# Fitting a minibinder to a DNA methyltransferase

On the surface of this DNA N-6-adenine-methyltransferase, a short acidic stretch lies beside a helix that presents a glutamate and a histidine, with leucines nearby. A 63-residue minibinder covers this patch, mostly with its first helix and the loop that follows. All structures and binding effects described here are computed rather than measured.

Target sequence: MTENEQKDSWRTPPALFKPLRRKYRFRYDMAASDANHLLPRYFTAEHSALDADWSELKGWKWCNPPYSDPLPWVECAAHGRRTVMLLNQDTSTKWAKLARKTANLIILLDWRIRFIHAVTGEVGPSNNKCQQLIIFDEAPPIGSAQIEIMSEGELREYLNR

Starting binder: QEVRFTEAERRLFFRAYVKLLFPLDPGLSVEEQFRRQAKKRGYSPEEADRLFPRFLIYLERKQ

Predicted structure:
């Protein structure tokens, strides 16, 4: 992985983000920059969402955080709710275990997302890992998160319901 | 701002509060977790002594 593939430099492809935005009507981009944000209201490294109480933010939150240390992001979402988070698939880390205990739905994507370069607009390289969507709804789960595996077509159909 | 905490205090207290909600360090008391978070943000032990009673007030309001 090169410096040019830093997670802050890569944008979620519109084909994934647009259906998600339509379903959840995101109000905040929690992990963005002035040069790379998907929504008019956003947090940056300099004004970090990690220093804010997410439960005080009205509306749904979109979060594609840096992948180097996901735990504090999952903690904030688990507390604050109404969040859709995009992370690499994992089951054994502290953050993945917390996500399973506190999220309502985890959608394992069965394809590899190709992110869009925030500066050039070019489609990035094939990803080495598959991603997952982690949905923290208004109320915490009764047990653990439901886990689904979805193709791109199945996800699109789910988001259109 | 209805609470009498500075922005710096609210940031520290929120981070410490979140670590109490999802404890991954089972051997730390409330005070030990708070002091760990204060140290990470550059507060001296003396500053943490003054801030801890204020953190407890913050916690009461979160309930």
């Amino acid at each position: 992985m090169t410096e040019n593939e830093q997670k802050d430099s890569w944008r979620t492809p519109p084909a994934l983000f647009k259906p998600l935005r339509r379903k959840y009507r995101f109000r905040y981009d929690m992990a963005a920059s002035d040069a790379n944000h998907l929504l008019p209201r956003y947090f940056t490294a300099e004004h970090s969402a990690l220093d804010a109480d997410w439960s005080e933010l009205k509306g749904w939150k979109w979060c594609n955080p840096p992948y180097s240390d996901p735990l504090p992001w999952v903690e904030c979402a688990a507390h604050g709710r109404r969040t859709v988070m995009l992370l690499n698939q994992d089951t054994s880390t502290k953050w993945a275990k917390l996500a399973r205990k506190t999220a309502n739905l985890i959608i394992l994507l069965d394809w590899r997302i190709r992110f869009i370069h925030a500066v050039t607009g070019e489609v990035g390289p094939s990803n080495n890992k598959c991603q997952q969507l982690i949905i923290f709804d208004e109320a915490p789960p009764i047990g653990s998160a439901q886990i689904e595996i979805m193709s791109e077509g199945e996800l699109r159909e789910y988001l259109n319901r | 701002q209805e609470v009498r905490f500075t922005e710096a205090e609210r940031r520290l207290f929120f981070r410490a509060y979140v670590k109490l909600l999802f404890p991954l360090d089972p051997g730390l008391s409330v005070e030990e977790q708070f002091r760990r978070q204060a140290k990470k943000r550059g507060y001296s032990p003396e500053e943490a002594d003054r801030l801890f009673p204020r953190f407890l007030i913050y916690l009461e309001r979160k309930q």

Each variant makes one replacement in the working design, the best binder so far, and is compared with it.

## The charged contacts of the first helix

The binder's Arg11 rests against the target's Asp51. Does R11M weaken or strengthen binding? The prediction is that it weakens it. The variant has no reliable placement on the target, perhaps because methionine offers no positive charge to the acidic aspartate.

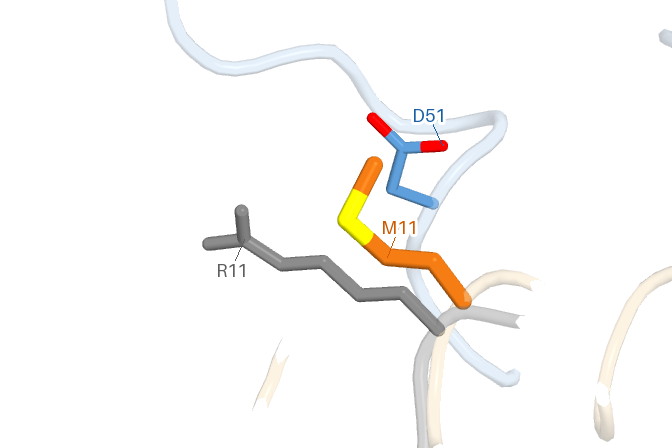
R11M beside Asp51, with the old side chain gray, the new one orange and the target residue blue. Here and below, any dashes link polar atoms that lie close in one sampled model; the text follows the consensus of the predictions, so the two can differ.

The binder's Arg15 forms a salt bridge with the target's Glu75. Which is predicted to bind more tightly, R15W or the working design? The working design. The modelled complex becomes uncertain, plausibly because tryptophan puts a bulky, neutral ring where a charge pair was.

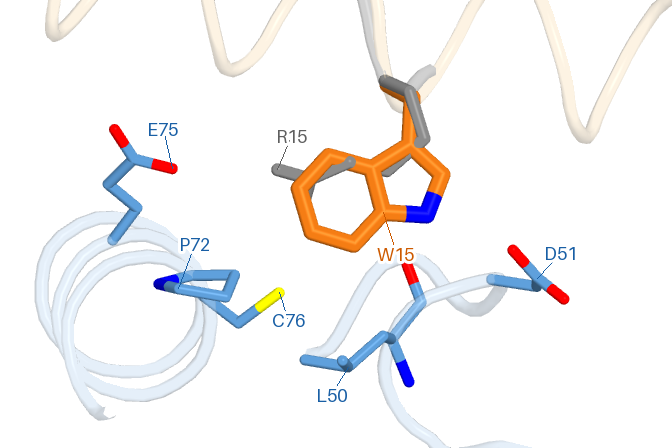
R15W laid onto the earlier design's pose, near target residues Leu50, Pro72 and Glu75.

What is R15S, a small polar replacement for that same partner of Glu75, likely to do to binding? Likely diminish it. No convincing arrangement emerges. Serine can form hydrogen bonds, but presumably lacks the reach and charge to stand in for arginine.

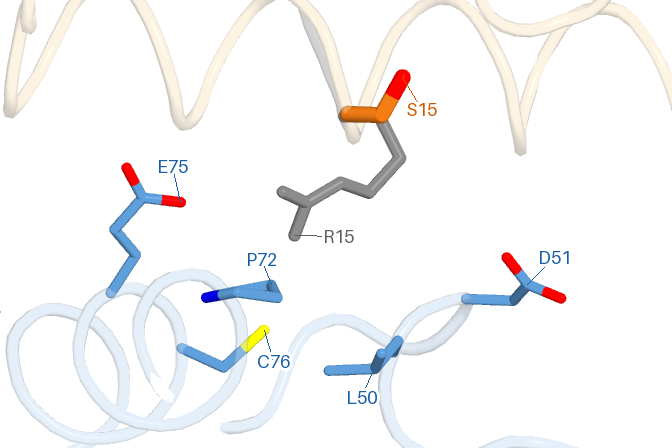
R15S with target residues Leu50, Asp51 and Glu75.

The binder's Lys19 also lies against the target's Glu75 and pairs with its charge. Does K19N loosen or tighten binding? It loosens it, as modelled. The binder's position becomes doubtful, and the shorter, neutral asparagine probably cannot make up for the salt bridge.

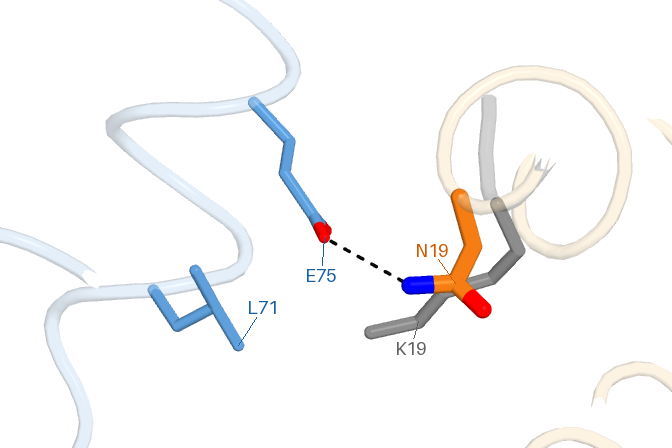
K19N with target residues Leu71 and Glu75.

R11W puts a large aromatic group in place of the arginine touching the target's Asp51. Which binds more tightly, this variant or the working design? The working design is expected to. Tryptophan, like methionine, leaves the complex unresolved, suggesting that nonpolar bulk is a poor substitute for charge here.

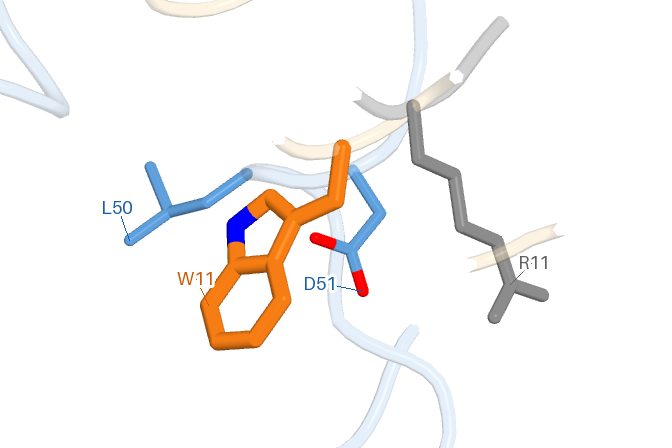
R11W with target residues Leu50 and Asp51.

What is R15M likely to do, keeping a long, flexible chain where arginine pairs with the target's Glu75? It is predicted to reduce binding. No dependable contacts can be assigned, but length without charge seems insufficient.

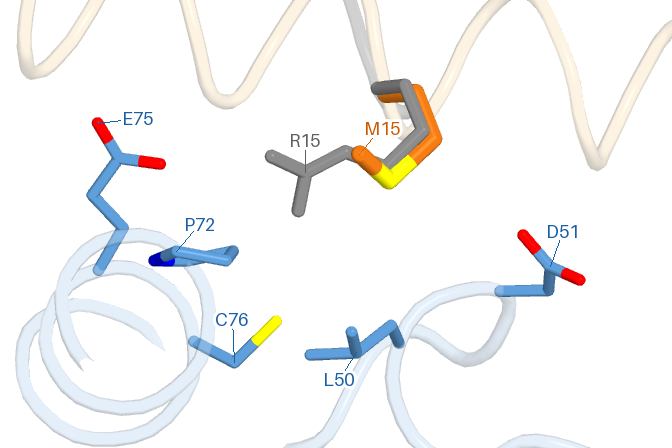
R15M laid onto the earlier design's pose, near target residues Asp51, Glu75 and Cys76.

Does R15G, which removes the side chain bridging to Glu75 altogether, weaken or strengthen binding? Computed binding weakens, and the binder finds no clear seat. Glycine may destabilize the helix, though the loss of arginine is the simplest explanation covering all four replacements.

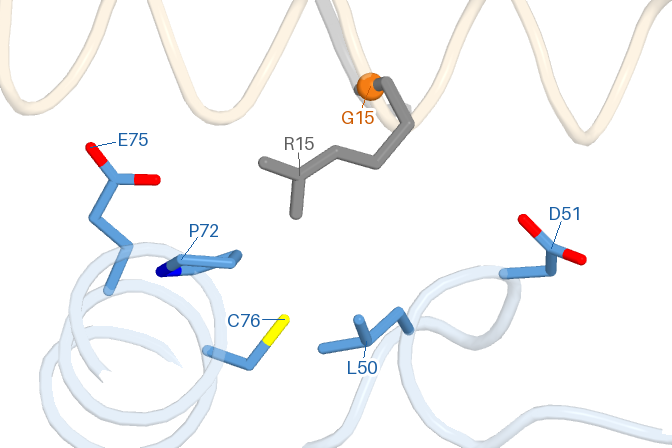
R15G with target residues Leu50, Pro72 and Glu75.

## The nonpolar face and the adjoining loop

The binder's Phe14 sits against the target's Ala52, Asp53 and His79. Does F14Y or the working design bind more tightly? Neither; they look equivalent in the prediction, so phenylalanine stays. Tyrosine keeps Ala52 and Asp53 and touches Cys76 in place of His79, apparently an even trade.

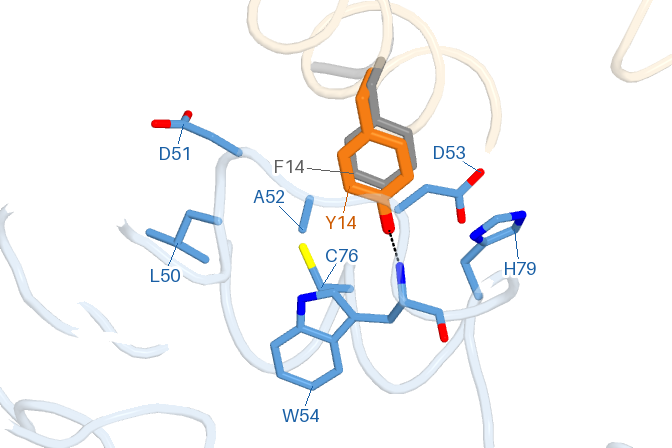
F14Y among target residues Ala52, Asp53, Cys76 and His79.

In the binder's loop, Phe22 nestles among the target's Glu75, Ala78, His79 and Leu98. What should we expect from F22L? Lower predicted affinity. The variant cannot be placed with confidence, and leucine may be too small to span the surface that the ring covers.

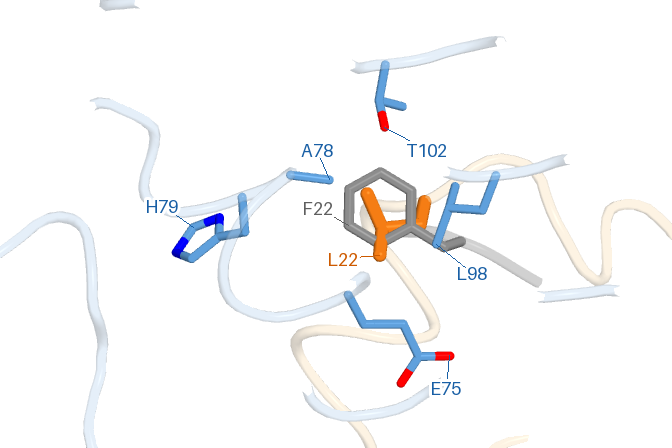
F22L with target residues Glu75, Ala78, His79 and Leu98.

Further along the loop, Leu24 touches the target's Leu71 and Lys94. Does L24A weaken or strengthen binding? Neither; modelled binding holds about steady, and leucine is retained. Alanine only grazes Lys94, which suggests that the leucine's contacts contribute little.

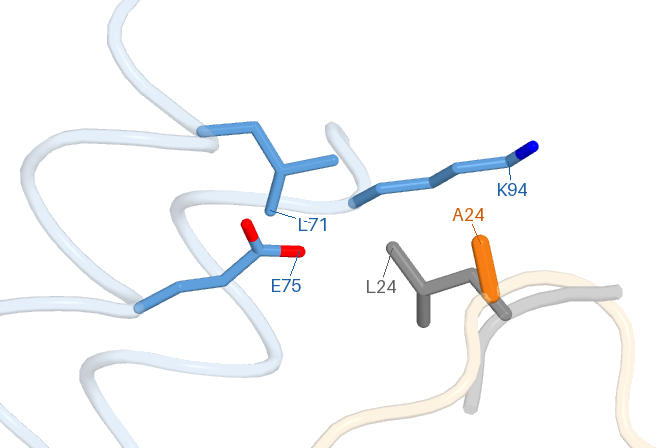
L24A with target residues Leu71, Glu75 and Lys94.

F22I puts a branched chain in place of the ring lying against the target's Glu75, Ala78, His79 and Leu98. Which version binds more tightly? The prediction favors the working design. Isoleucine leaves the docking as unsettled as leucine does, so this site seems to need the ring's size or flatness as well as its greasiness.

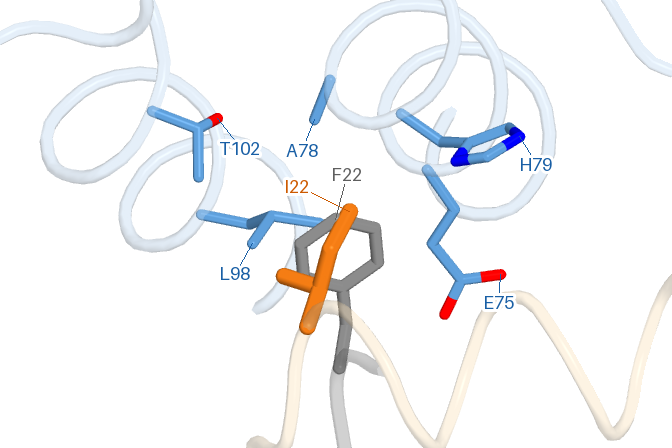
F22I with target residues Ala78, His79, Leu98 and Thr102.

What is L24F likely to do by enlarging the side chain that meets the target's Leu71 and Lys94? Likely nothing to predicted binding, and it is not adopted. Phenylalanine reaches the same residues, consistent with a tolerant position at the rim of the interface.

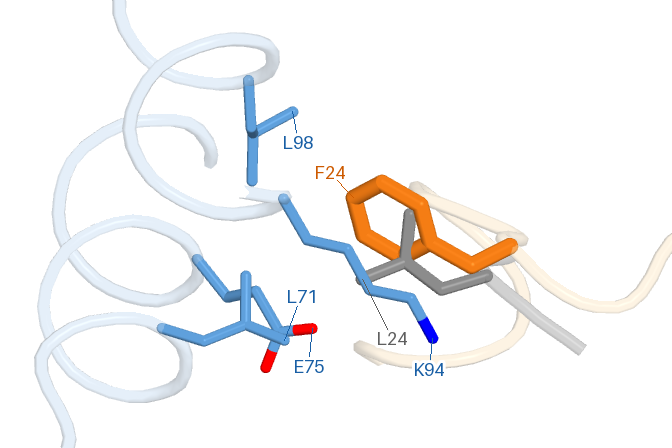
L24F with target residues Leu71, Lys94 and Leu98.

Back on the binder's first helix, Val18 leans on the target's Glu75. Does V18N help or hurt binding? It is predicted to hurt. No trustworthy complex results, possibly because a polar amide is costly to bury without suitable hydrogen-bond partners.

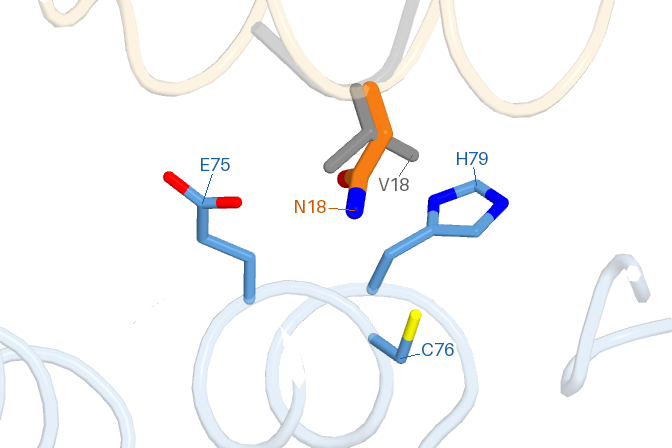
V18N with target residues Glu75, Cys76 and His79.

F14R brings a positive charge to where phenylalanine meets the target's Ala52, Asp53 and His79. Which holds on more tightly, the variant or the working design? The working design, by calculation. The variant's placement is uncertain. Despite the aspartates nearby, this position appears to prefer a largely nonpolar side chain.

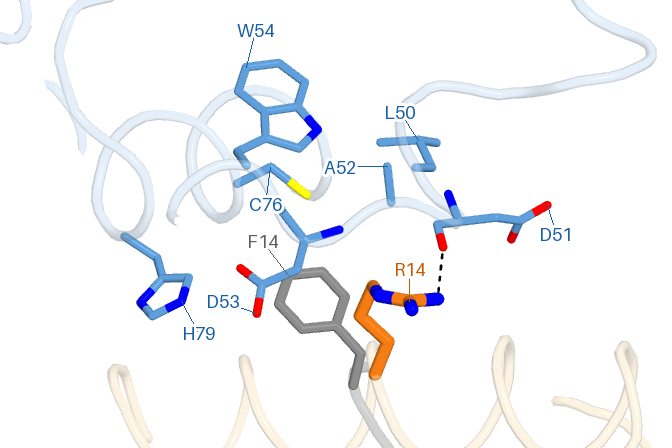
F14R among target residues Asp51, Ala52, Asp53 and His79.

What is F14L likely to do, with a smaller aliphatic chain replacing the ring against Ala52, Asp53 and His79? It is predicted to enhance binding greatly, and it becomes the working design. Leu14 contacts the target's Asp51, Ala52 and Asp53, while the binder's Arg10 gains a hydrogen bond to the Asp51 backbone. Leucine may fit this stretch more snugly than either aromatic ring, without burying a charge as arginine might.

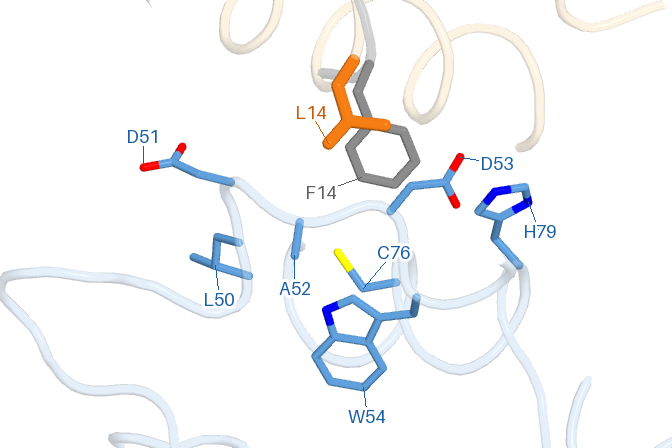
F14L among target residues Asp51, Ala52, Asp53 and His79.

## Along the target's Glu75 and His79

With Leu14 in place, V18L lengthens the binder side chain that started out against the target's Glu75. Does it weaken or strengthen binding? It strengthens predicted binding, and is carried forward with F14L. Leu18 lies against the target's His79, and the binder's Arg15 gains a hydrogen bond to the backbone of the target's Leu50. Unlike asparagine, leucine offers nonpolar reach, and it may cover histidine surface that Phe14 once touched.

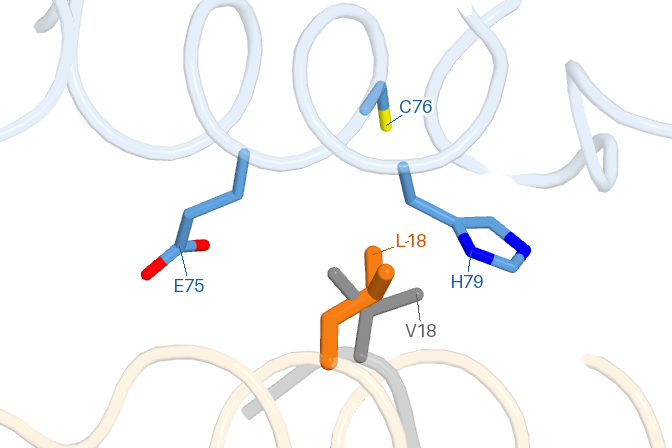
V18L with target residues Glu75, Cys76 and His79.

The binder's Leu21 also touches His79. Which binds more tightly, L21I or the new working design? The working design does, as modelled. Ile21 still meets the histidine, but the binder's Leu14 loses the target's Asp51, and its Lys62 loses a salt bridge to the target's Glu56. Branching closer to the backbone may nudge the whole binder out of position.

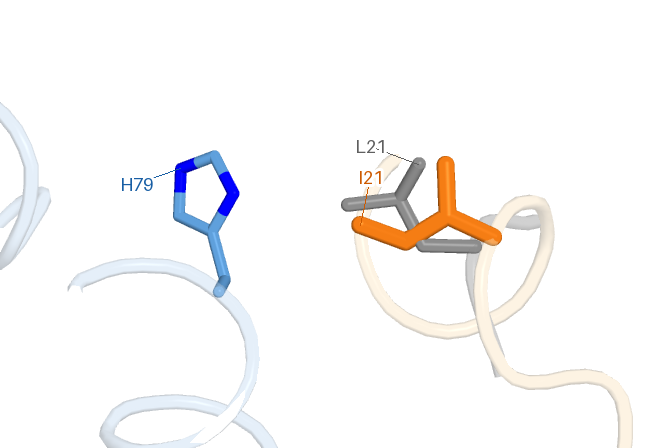
L21I beside the target's His79.

Tyr17 is another binder residue resting on His79. What is Y17L likely to do to binding? It is predicted to diminish it sharply. Leu17 makes no lasting contact with the target, and the binder sits differently, suggesting that the tyrosine helps set its orientation.

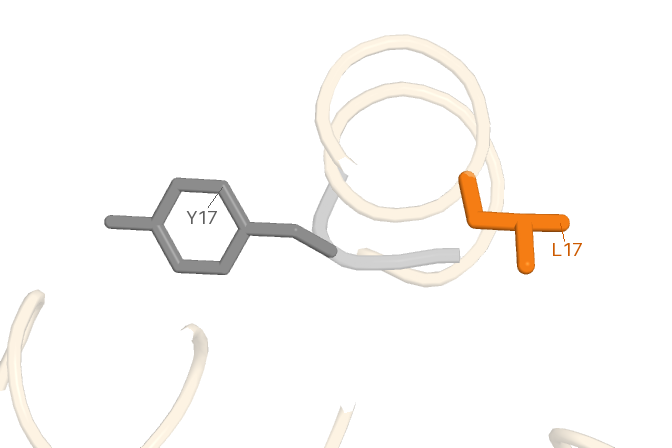
Y17L with the old binder laid onto the new pose, and no target residue close enough to be drawn.

Does K19G, which removes the lysine paired with the target's Glu75, weaken or strengthen binding? It weakens computed binding. Gly19 has no consistent partner on the target, although the binder's Leu18 picks up a contact with the target's Cys76. As with asparagine, the missing salt bridge is the likely cost, and glycine may also loosen the helix.

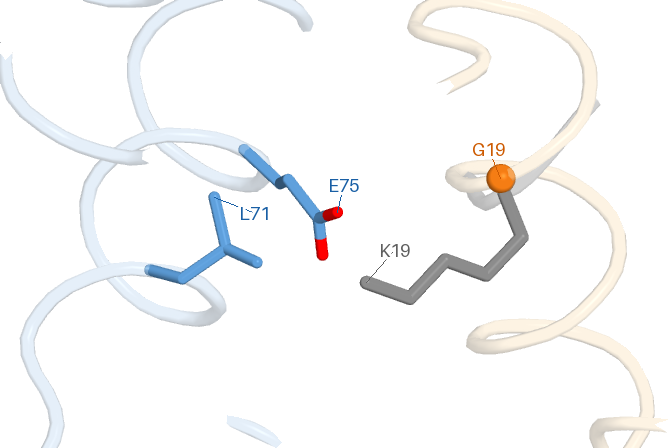
K19G with target residues Leu71 and Glu75.

## What this surface wants

The best design carries F14L and V18L. It is predicted to bind far better than the starting binder, and its interface is modelled with confidence.

Final binder: QEVRFTEAERRLFLRAYLKLLFPLDPGLSVEEQFRRQAKKRGYSPEEADRLFPRFLIYLERKQ

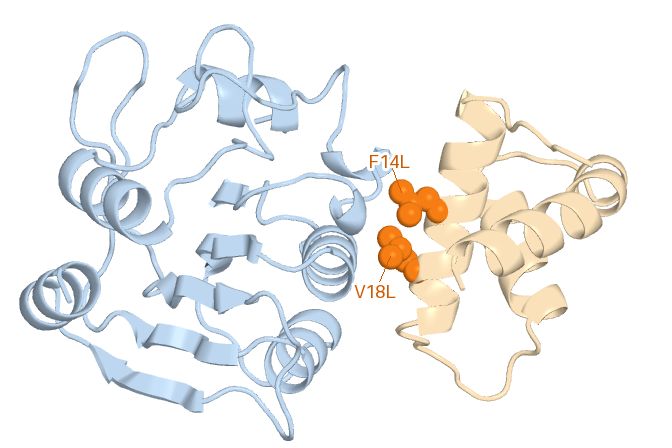
The final complex, with the target pale blue, the binder pale orange and the side chains from F14L and V18L as orange spheres.

The predictions favor a nonpolar center with specific shapes: leucine at binder position 14 against the target's Asp51 to Asp53, and Tyr17, Leu18, Leu21 and Phe22 around the target's His79. Phe22 also reaches the target's Glu75, Ala78, Leu98 and Thr102. Position 24 is more forgiving, with alanine, leucine and phenylalanine faring about equally.

Around that center, they favor positive residues: Arg11 by the target's Asp51, Lys19 paired with Glu75, and Arg15, which starts on Glu75 and ends up bonded to the Leu50 backbone. The binder's Lys62 bridges to Asp53 and Glu56, though no variant tests it directly.

The changes to avoid, according to these predictions, are removing the charge at 11, 15 or 19, trading the rings at 17 or 22 for aliphatic chains, and placing arginine at 14, asparagine at 18 or isoleucine at 21.